# Changing a minibinder against a Caulobacteraceae DUF2147 protein

The target was a DUF2147 domain-containing protein from Caulobacteraceae. Its binding site lay mainly on strands and adjoining loops, with several lysines near a largely nonpolar stretch. All structures and outcomes here were predicted by computer, and none was measured.

Target sequence: MLSVLITLALSAPVNPPTPIGLWKTPGGAQIRLATCGADVCGTVVTSPHLQSHPDQVDALNAKPALRGRKIKGLRTLQVSPTGPGEWNKGWVYNPEDGKTYKAEVKLLGGGKLKMTGCVAKPLCQSQIWTRAGD

Starting binder, 85 residues: QALRLFERQREIIERALEAFIERVDERRAEVDDEEYDEELEEEIDREFWEYMREIFAEGPGEDPDEADIYAYLREVFPEYFDELQ

The two are predicted to dock like this:
């Protein structure tokens, strides 16, 4: 009668789904999500444009002092945990227009997340990002 | 039916949305880099609805509810509510 021992072996890791890792945007950019204190931060790893222009700077930024910084490695996202599989109360920066939006991240399962950027709720646009790695 | 109530004001509403967006961009640009200002963001959300109600109240159907405004904005200006693939 060893059935009970087999049941205990089914307690495989119960790690909750995580936004941490490498993600690919619909535009082909790759963003690394990592912990930053209690938050989740995103940094630019690469994009189709950066493959041809690896030294591209943040030229459209509203602050002149920031325009010389490289886009590669730039922090473009920071969000706070607000519920199971949900992060918001944060920002996302788009160097292609030099603008910052209110950000929400939601894990969808299946290696997908929903990235939402808002001017103001409900004035929002969303993207589906796909996991590209750990 | 909500679409017919506001059709003649479409151009006014579009200009109002663009002006609101530009103003929000200016306000966010004043925030320190990599910072999040929760009070500002709450003000922006409240100001959006106050502004929309004010504009829509000047058209037919005074005092439209938020559901009617939202339905109109989603129908007529879907680009501001698109989910990108």
């Amino acid at each position: 009668m060893l059935s009970v021992l087999i049941t205990l072996a089914l307690s495989a890791p119960v790690n909750p789904p995580t936004p941490i890792g490498l993600w690919k945007t619909p535009g082909g950019a790759q963003i690394r999500l990592a912990t930053c204190g209690a938050d989740v931060c995103g940094t630019v790893v690469t994009s189709p444009h950066l493959q041809s222009h690896p030294d591209q700077v943040d030229a459209l930024n509203a602050k002149p002092a920031l325009r010389g910084r490289k886009i590669k490695g730039l922090r473009t996202l920071q969000v706070s945990p607000t519920g199971p599989g949900e992060w918001n109360k944060g920002w996302v920066y788009n160097p292609e227009d030099g603008k910052t939006y209110k950000a929400e991240v939601k894990l969808l399962g299946g290696g997908k997340l929903k990235m939402t950027g808002c001017v103001a709720k409900p004035l929002c646009q969303s993207q589906i990002w796909t996991r590209a790695g750990d | 039916q909500a679409l017919r109530l506001f059709e003649r004001q479409r151009e006014i509403i579009e200009r109002a949305l663009e002006a609101f967006i530009e103003r929000v961009d200016e306000r966010r640009a004043e925030v320190d880099d990599e910072e999040y200002d929760e009070e500002l963001e709450e003000e922006i959300d409240r100001e959006f609805w106050e502004y929309m109600r004010e504009i829509f109240a000047e058209g037919p159907g005074e005092d439209p509810d938020e559901a009617d405004i939202y339905a109109y904005l989603r129908e007529v200006f879907p680009e501001y509510f698109d989910e990108l693939q």

The binder's first two helices met the target around Val119 to Leu123, while its tail ran along the target strand bearing Ser126. Each step altered the working design, meaning the best binder so far, and was compared with it. Changed residues always belong to the binder.

## Step 1: Glu35 to Thr and Asp82 to Glu

Changing Glu35 to Thr and Asp82 to Glu increased predicted binding. Loop position 35 still only grazed target Trp91, and tail position 82 kept its backbone hydrogen bond to target Ser126. Nearby, binder Glu83 gained contact with target Ile128, and binder Leu84 with target Pro26. A better seated tail may explain the gain, though neither change was isolated. Both entered the working design.

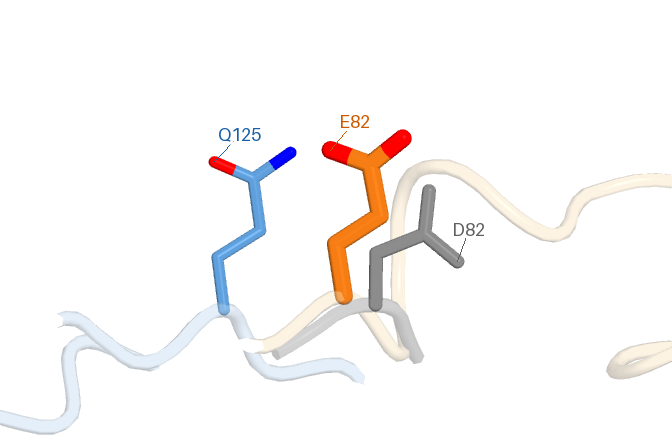
Asp82 to Glu near target Gln125, with the old side chain gray, the new one orange and target residues blue. The close-ups each come from a single predicted structure, whose polar contacts are dashed; the text follows the consensus of the predictions, so the two can differ.

## Step 2: Asp45 to Val

Asp45 to Val, in helix 2, brought a large loss in predicted binding. The aspartate had formed a salt bridge with target Lys102 and a hydrogen bond to the backbone of target Lys121. Valine could do neither and only brushed the surface. Losing this polar anchor probably caused the drop, and Asp45 stayed.

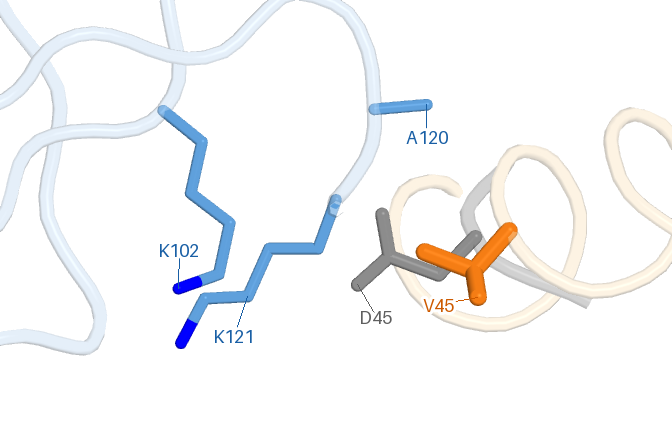
Asp45 to Val beside target Lys102, Ala120 and Lys121.

## Step 3: Ala29 to Lys and Tyr80 to Ile

The variant with Ala29 to Lys and Tyr80 to Ile was predicted to be the weaker binder. Lys29, in helix 1, reached further than alanine, resting against target Ala62 and Lys63 and hydrogen bonding to the target's Gly98 backbone. Ile80, in the tail, still met target Leu123 but lost the backbone hydrogen bond to target Cys124. Binder Asp25 also lost its salt bridge to target Lys99. Either change could have been responsible, and both were dropped.

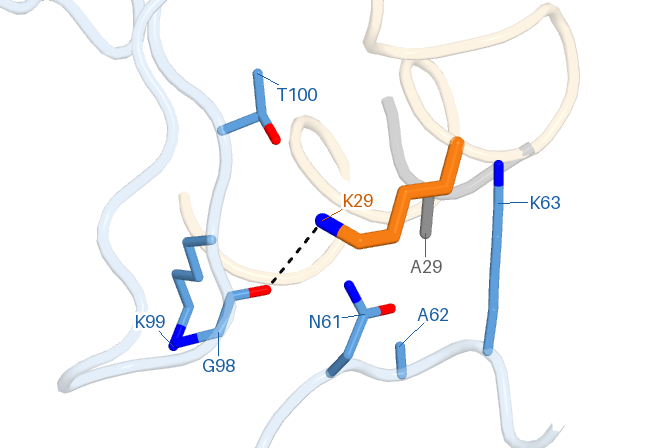
Ala29 to Lys near target Ala62, Lys63 and Gly98.

## Step 4: Asp25 to Tyr

With Asp25 changed to Tyr, predicted binding moved neither clearly up nor down. This helix 1 position gave up its salt bridge with target Lys99, while the ring lay against that lysine and target Tyr101 and Val119. Broader packing may have offset the lost charge pair. The working design kept Asp25.

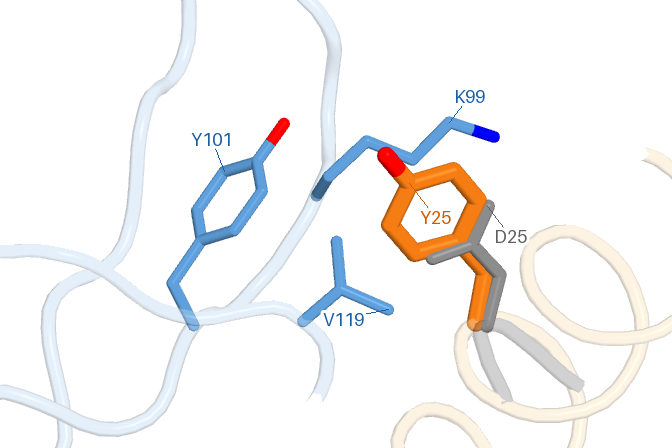
Asp25 to Tyr among target Lys99, Tyr101 and Val119.

## Step 5: Arg28 to His

Arg28 to His yielded a binder expected to grip about as firmly. From helix 1, arginine had touched target Tyr101 and Val119 and hydrogen bonded to the backbone of target Cys118 and Val119. The shorter histidine bonded to the target's Thr100 backbone instead, and binder Glu41 gained polar links to target Lys102, perhaps compensating. Arg28 was retained.

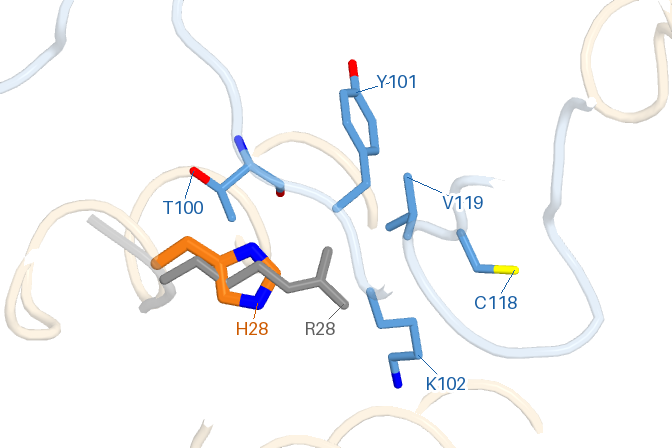
Arg28 to His near target Thr100, Tyr101, Cys118 and Val119.

## Step 6: Glu41 to Phe and Tyr70 to His

Changing Glu41 to Phe and Tyr70 to His sharply decreased predicted binding. Phe41, in helix 2, kept contact with target Lys102 and added target Tyr101, while His70, in helix 3, still met target Pro122. Binder Arg28 lost several of its contacts. The new phenyl ring may have crowded it while removing a favorable charge beside the lysine, but the histidine could also have contributed. Neither change was kept.

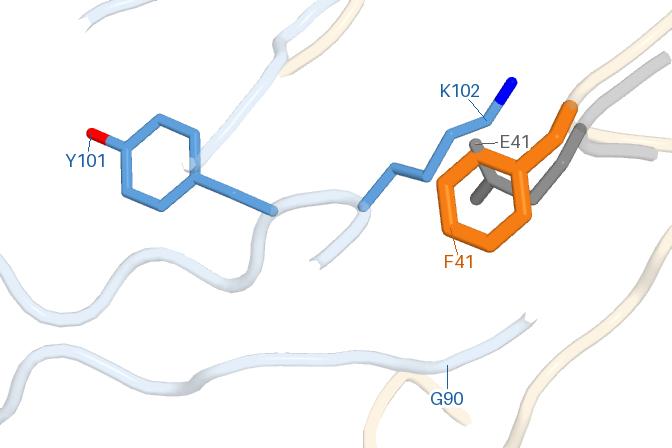
Glu41 to Phe beside target Gly90, Tyr101 and Lys102.

## Step 7: Phe81 to Tyr

Phe81 to Tyr caused a large loss in modelled binding. In the tail, phenylalanine had rested against target Pro122 and Leu123, whereas tyrosine met only the proline. Further along, the binder lost the backbone hydrogen bond from Glu82 to target Ser126, plus contacts with target Ile128 and Pro26. The added hydroxyl probably suited this nonpolar spot poorly and displaced the tail. Phe81 stayed.

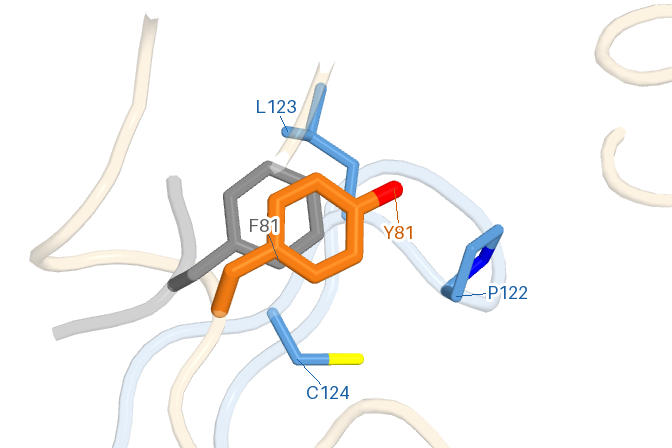
Phe81 to Tyr beside target Pro122, Leu123 and Cys124.

## Step 8: Glu83 to Pro

The Glu83 to Pro variant was predicted to be neither clearly stronger nor weaker. Glutamate had formed a salt bridge with target Lys114 and touched target Ser126 and Ile128. Proline made no lasting contact, and the neighboring tail residues lost backbone hydrogen bonds. The contacts did not explain why this cost so little. Glu83 was retained.

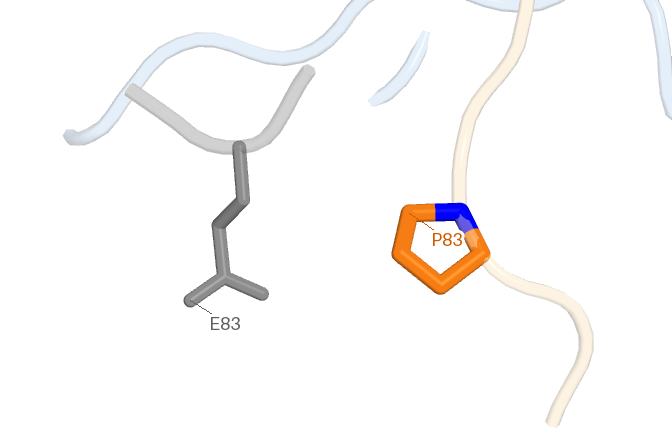
Glu83 to Pro, with the old binder overlaid on the new pose and no target residue near enough to draw.

## Step 9: Asp33 to Asn

Asp33 to Asn moved predicted binding upward. In the loop after helix 1, aspartate had touched target Leu66 and paired with target Arg69. The neutral asparagine instead hydrogen bonded to target Lys63 and touched target Thr100. Binder Glu34 took over Arg69 and gained a backbone hydrogen bond to target Trp91, while binder Glu41 formed a salt bridge with target Lys102. Removing one charge from this acidic loop may have let it settle better, despite some contacts lost elsewhere. Asn33 joined the working design.

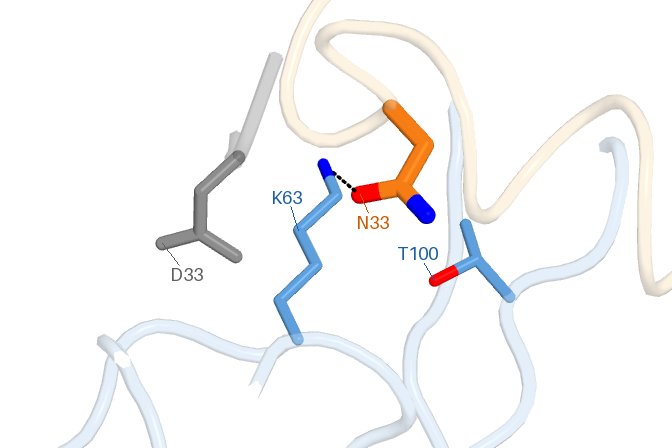
Asp33 to Asn near target Lys63 and Thr100, with the old binder overlaid on the new pose.

## Step 10: Val24 to Ala and Glu34 to Asp

Val24 to Ala with Glu34 to Asp yielded a binder expected to grip less firmly. In helix 1, alanine scarcely reached target Val119, which valine had covered. Asp34 still touched target Trp91 but lost the hydrogen bond to it and the salt bridge with target Arg69. Both side chains were shorter, so lost reach at either could explain the result. Both changes were discarded.

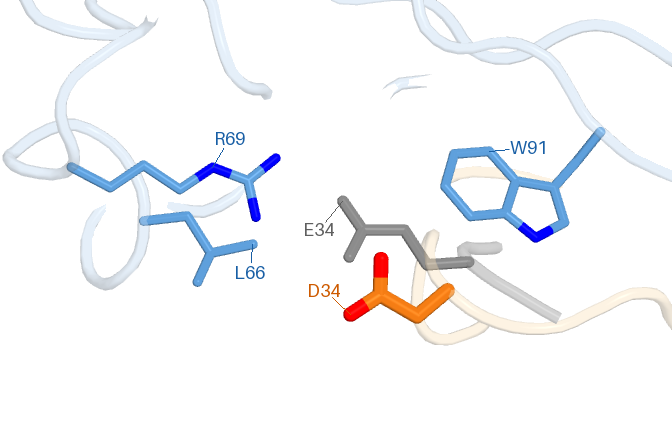
Glu34 to Asp near target Leu66, Arg69 and Trp91.

## Step 11: Tyr80 to Gly and Glu83 to Asn

Changing Tyr80 to Gly and Glu83 to Asn decreased predicted binding. Glycine left no side chain to cover target Leu123, and asparagine kept contact with target Ser126 but lost target Lys114 and Ile128. Since proline had been tolerated at 83, the missing ring and more flexible backbone at 80 seemed the likelier cause, though this was not isolated. Neither change was kept.

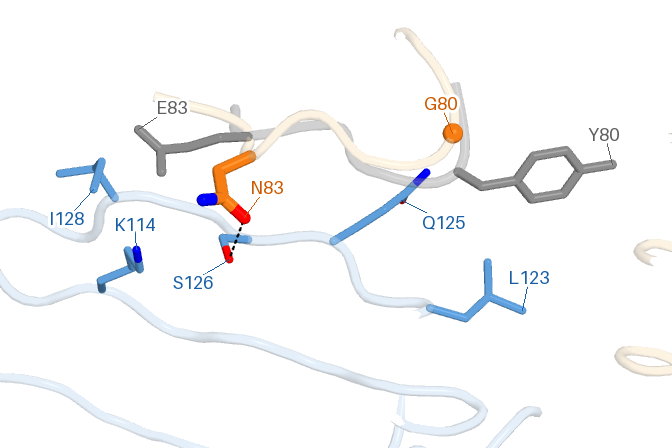
Tyr80 to Gly and Glu83 to Asn along target Lys114, Leu123, Ser126 and Ile128.

## Step 12: Tyr70 to Phe and Ala71 to Glu

Tyr70 to Phe with Ala71 to Glu made no clear difference to predicted binding. In helix 3, phenylalanine met target Pro122 as tyrosine had, and position 71 made no lasting target contact with either side chain. The working design was unchanged.

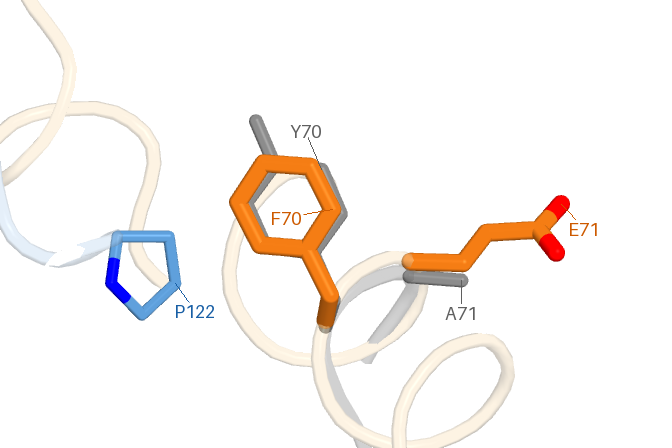
Tyr70 to Phe and Ala71 to Glu near target Pro122.

## Step 13: Tyr70 to Phe

The variant with Tyr70 to Phe alone was predicted to bind about as well as the working design. Its ring still lay against target Pro122. Aromatic rings stack readily on proline, and the hydroxyl apparently added little. Tyr70 stayed.

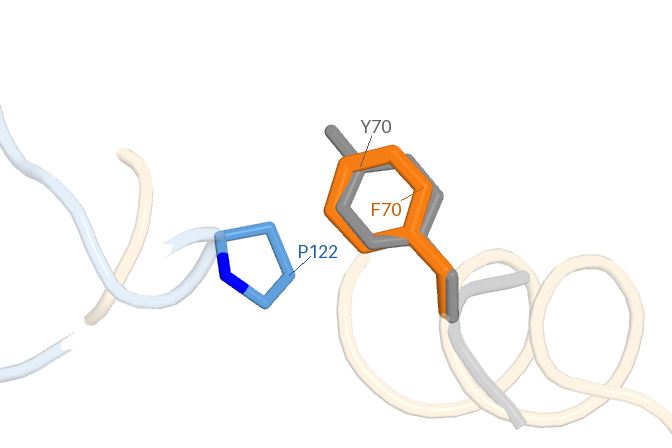
Tyr70 to Phe beside target Pro122.

## Step 14: Glu34 to Asp and Phe81 to Val

With Glu34 changed to Asp and Phe81 to Val, predicted binding fell steeply. Asp34 again lost its polar links to target Arg69 and Trp91. Val81 made a backbone hydrogen bond to target Cys124 but gave up phenylalanine's contact with target Leu123. The drop exceeded that of step 10, which also included Asp34, suggesting without proving that the missing ring mattered. Both changes were dropped.

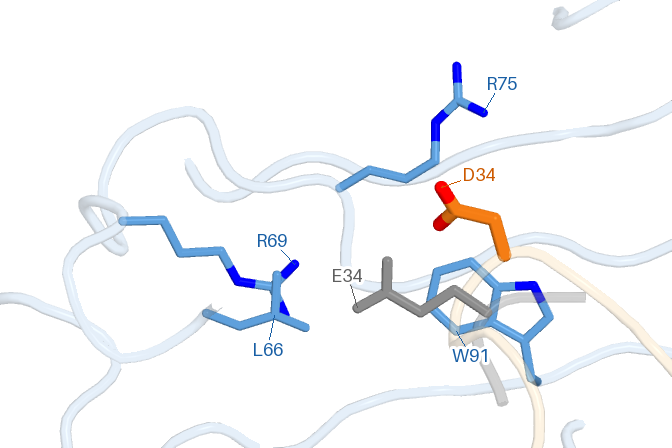
Glu34 to Asp near target Leu66, Arg69, Arg75 and Trp91.

## Step 15: Tyr36 to Trp

Tyr36 to Trp yielded a binder expected to hold the target less firmly. In the loop before helix 2, tyrosine had rested on target Lys89 and Gly90. Tryptophan spread across target Gly90, Trp91, Thr100 and Lys102, but binder Asn33 and Glu34 lost their polar links to target Lys63, Arg69 and Trp91. The larger ring probably disturbed the loop more than its added packing was worth. Tyr36 stayed.

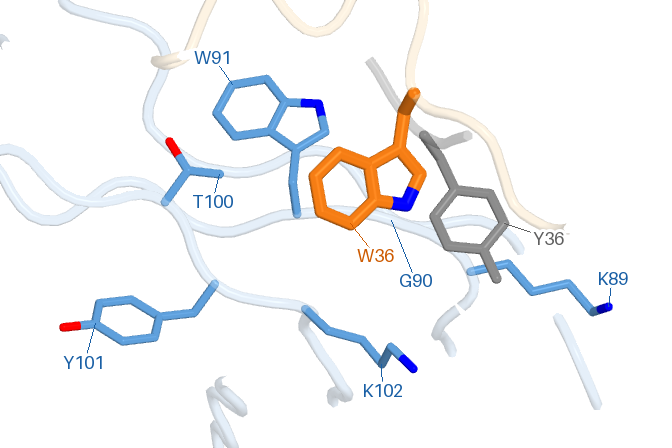
Tyr36 to Trp near target Lys89, Gly90, Trp91, Thr100 and Lys102.

## Step 16: Ala71 to Glu

Changing only Ala71 to Glu left predicted binding about the same. Neither side chain engaged the target from this helix 3 position, so the added charge presumably had no partner. Ala71 was retained.

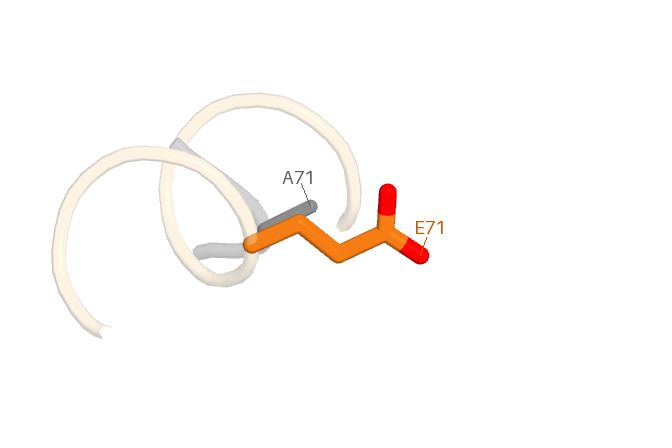
Ala71 to Glu, with no target residue near enough to draw.

## Step 17: Phe20 to Tyr and Glu38 to Leu

Phe20 to Tyr with Glu38 to Leu brought a large loss in predicted binding. In helix 1, phenylalanine had covered target Val119 and Ala120, whereas tyrosine only skimmed Ala120. In helix 2, leucine touched target Lys89 but could not replace glutamate's salt bridge. A polar group in a nonpolar patch, a lost charge pair, or both could account for the fall. Neither change was kept.

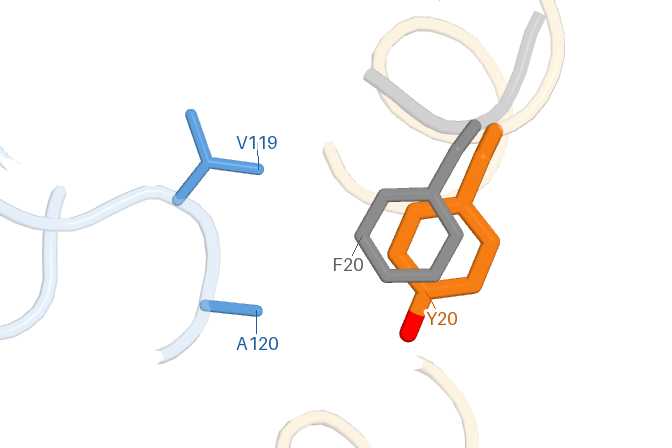
Phe20 to Tyr beside target Val119 and Ala120.

## Step 18: Tyr70 to Arg and Leu84 to Lys

The variant with Tyr70 to Arg and Leu84 to Lys was predicted to be the weaker binder. Arg70 hardly reached target Pro122. Lys84, in the tail, kept leucine's contact with target Pro26 and its backbone hydrogen bonds to target Ser126 and Ile128. Losing the ring at 70 was a plausible cause, although either added positive charge might have been unwelcome on this lysine-rich site. Both changes were discarded.

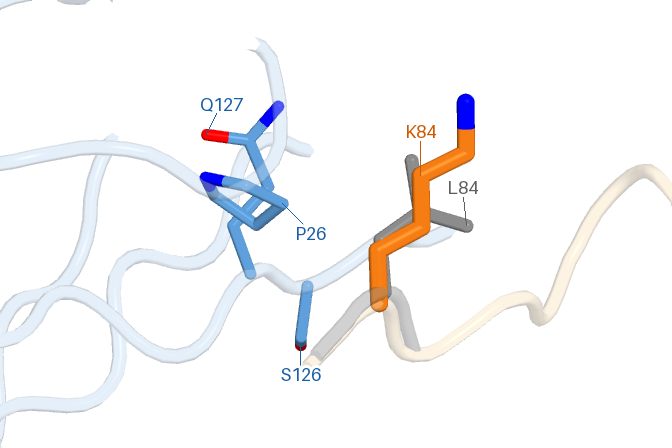
Leu84 to Lys near target Pro26, Ser126 and Gln127.

## The resulting design

The best design was the one from step 9, carrying Asp33 to Asn, Glu35 to Thr and Asp82 to Glu. It was predicted to bind better than the starting binder, and its interface was modelled with confidence.

Final binder sequence: QALRLFERQREIIERALEAFIERVDERRAEVDNETYDEELEEEIDREFWEYMREIFAEGPGEDPDEADIYAYLREVFPEYFEELQ

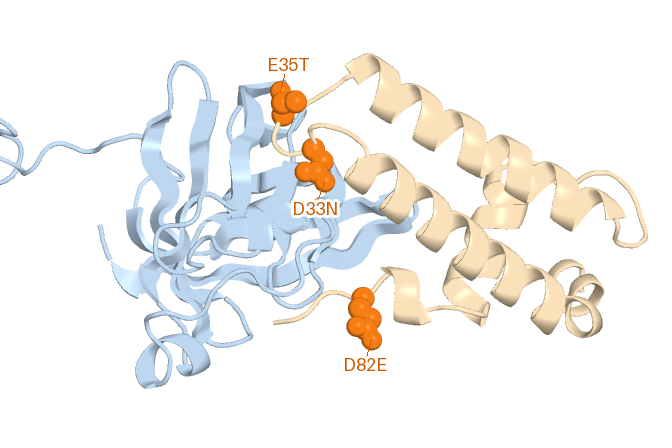
The whole final complex, with the target pale blue, the binder pale orange and side chains that differ from the start as orange spheres.

## What this target wants from a binder

The predictions favored nonpolar cover for target Val119 to Leu123, supplied by binder Phe20, Ile21, Val24, Ile44, Phe48, Trp49, Tyr70, Tyr80 and Phe81. Among these, the clearest preference was for phenylalanine at 81, where even an added hydroxyl was costly. Position 70 accepted tyrosine or phenylalanine. Evidence for keeping Phe20, Val24 and Tyr80 came only from paired changes.

Around that patch, the predictions favored acidic side chains facing the target's positive charges, above all binder Asp45 at target Lys102. Paired changes gave weaker support to binder Glu34, Glu38 and Glu41, facing target Arg69, Lys89 and Lys102 respectively. In the binder's loop, neutral asparagine was preferred to aspartate at 33, and tyrosine to tryptophan at 36. Binder positions 25, 28, 71 and 83 tolerated the single changes tried.

Overall, the predictions argued against removing the polar anchor at 45, shrinking or adding polarity to the nonpolar cover, and accepting a bulkier side chain merely because it touched more of the target.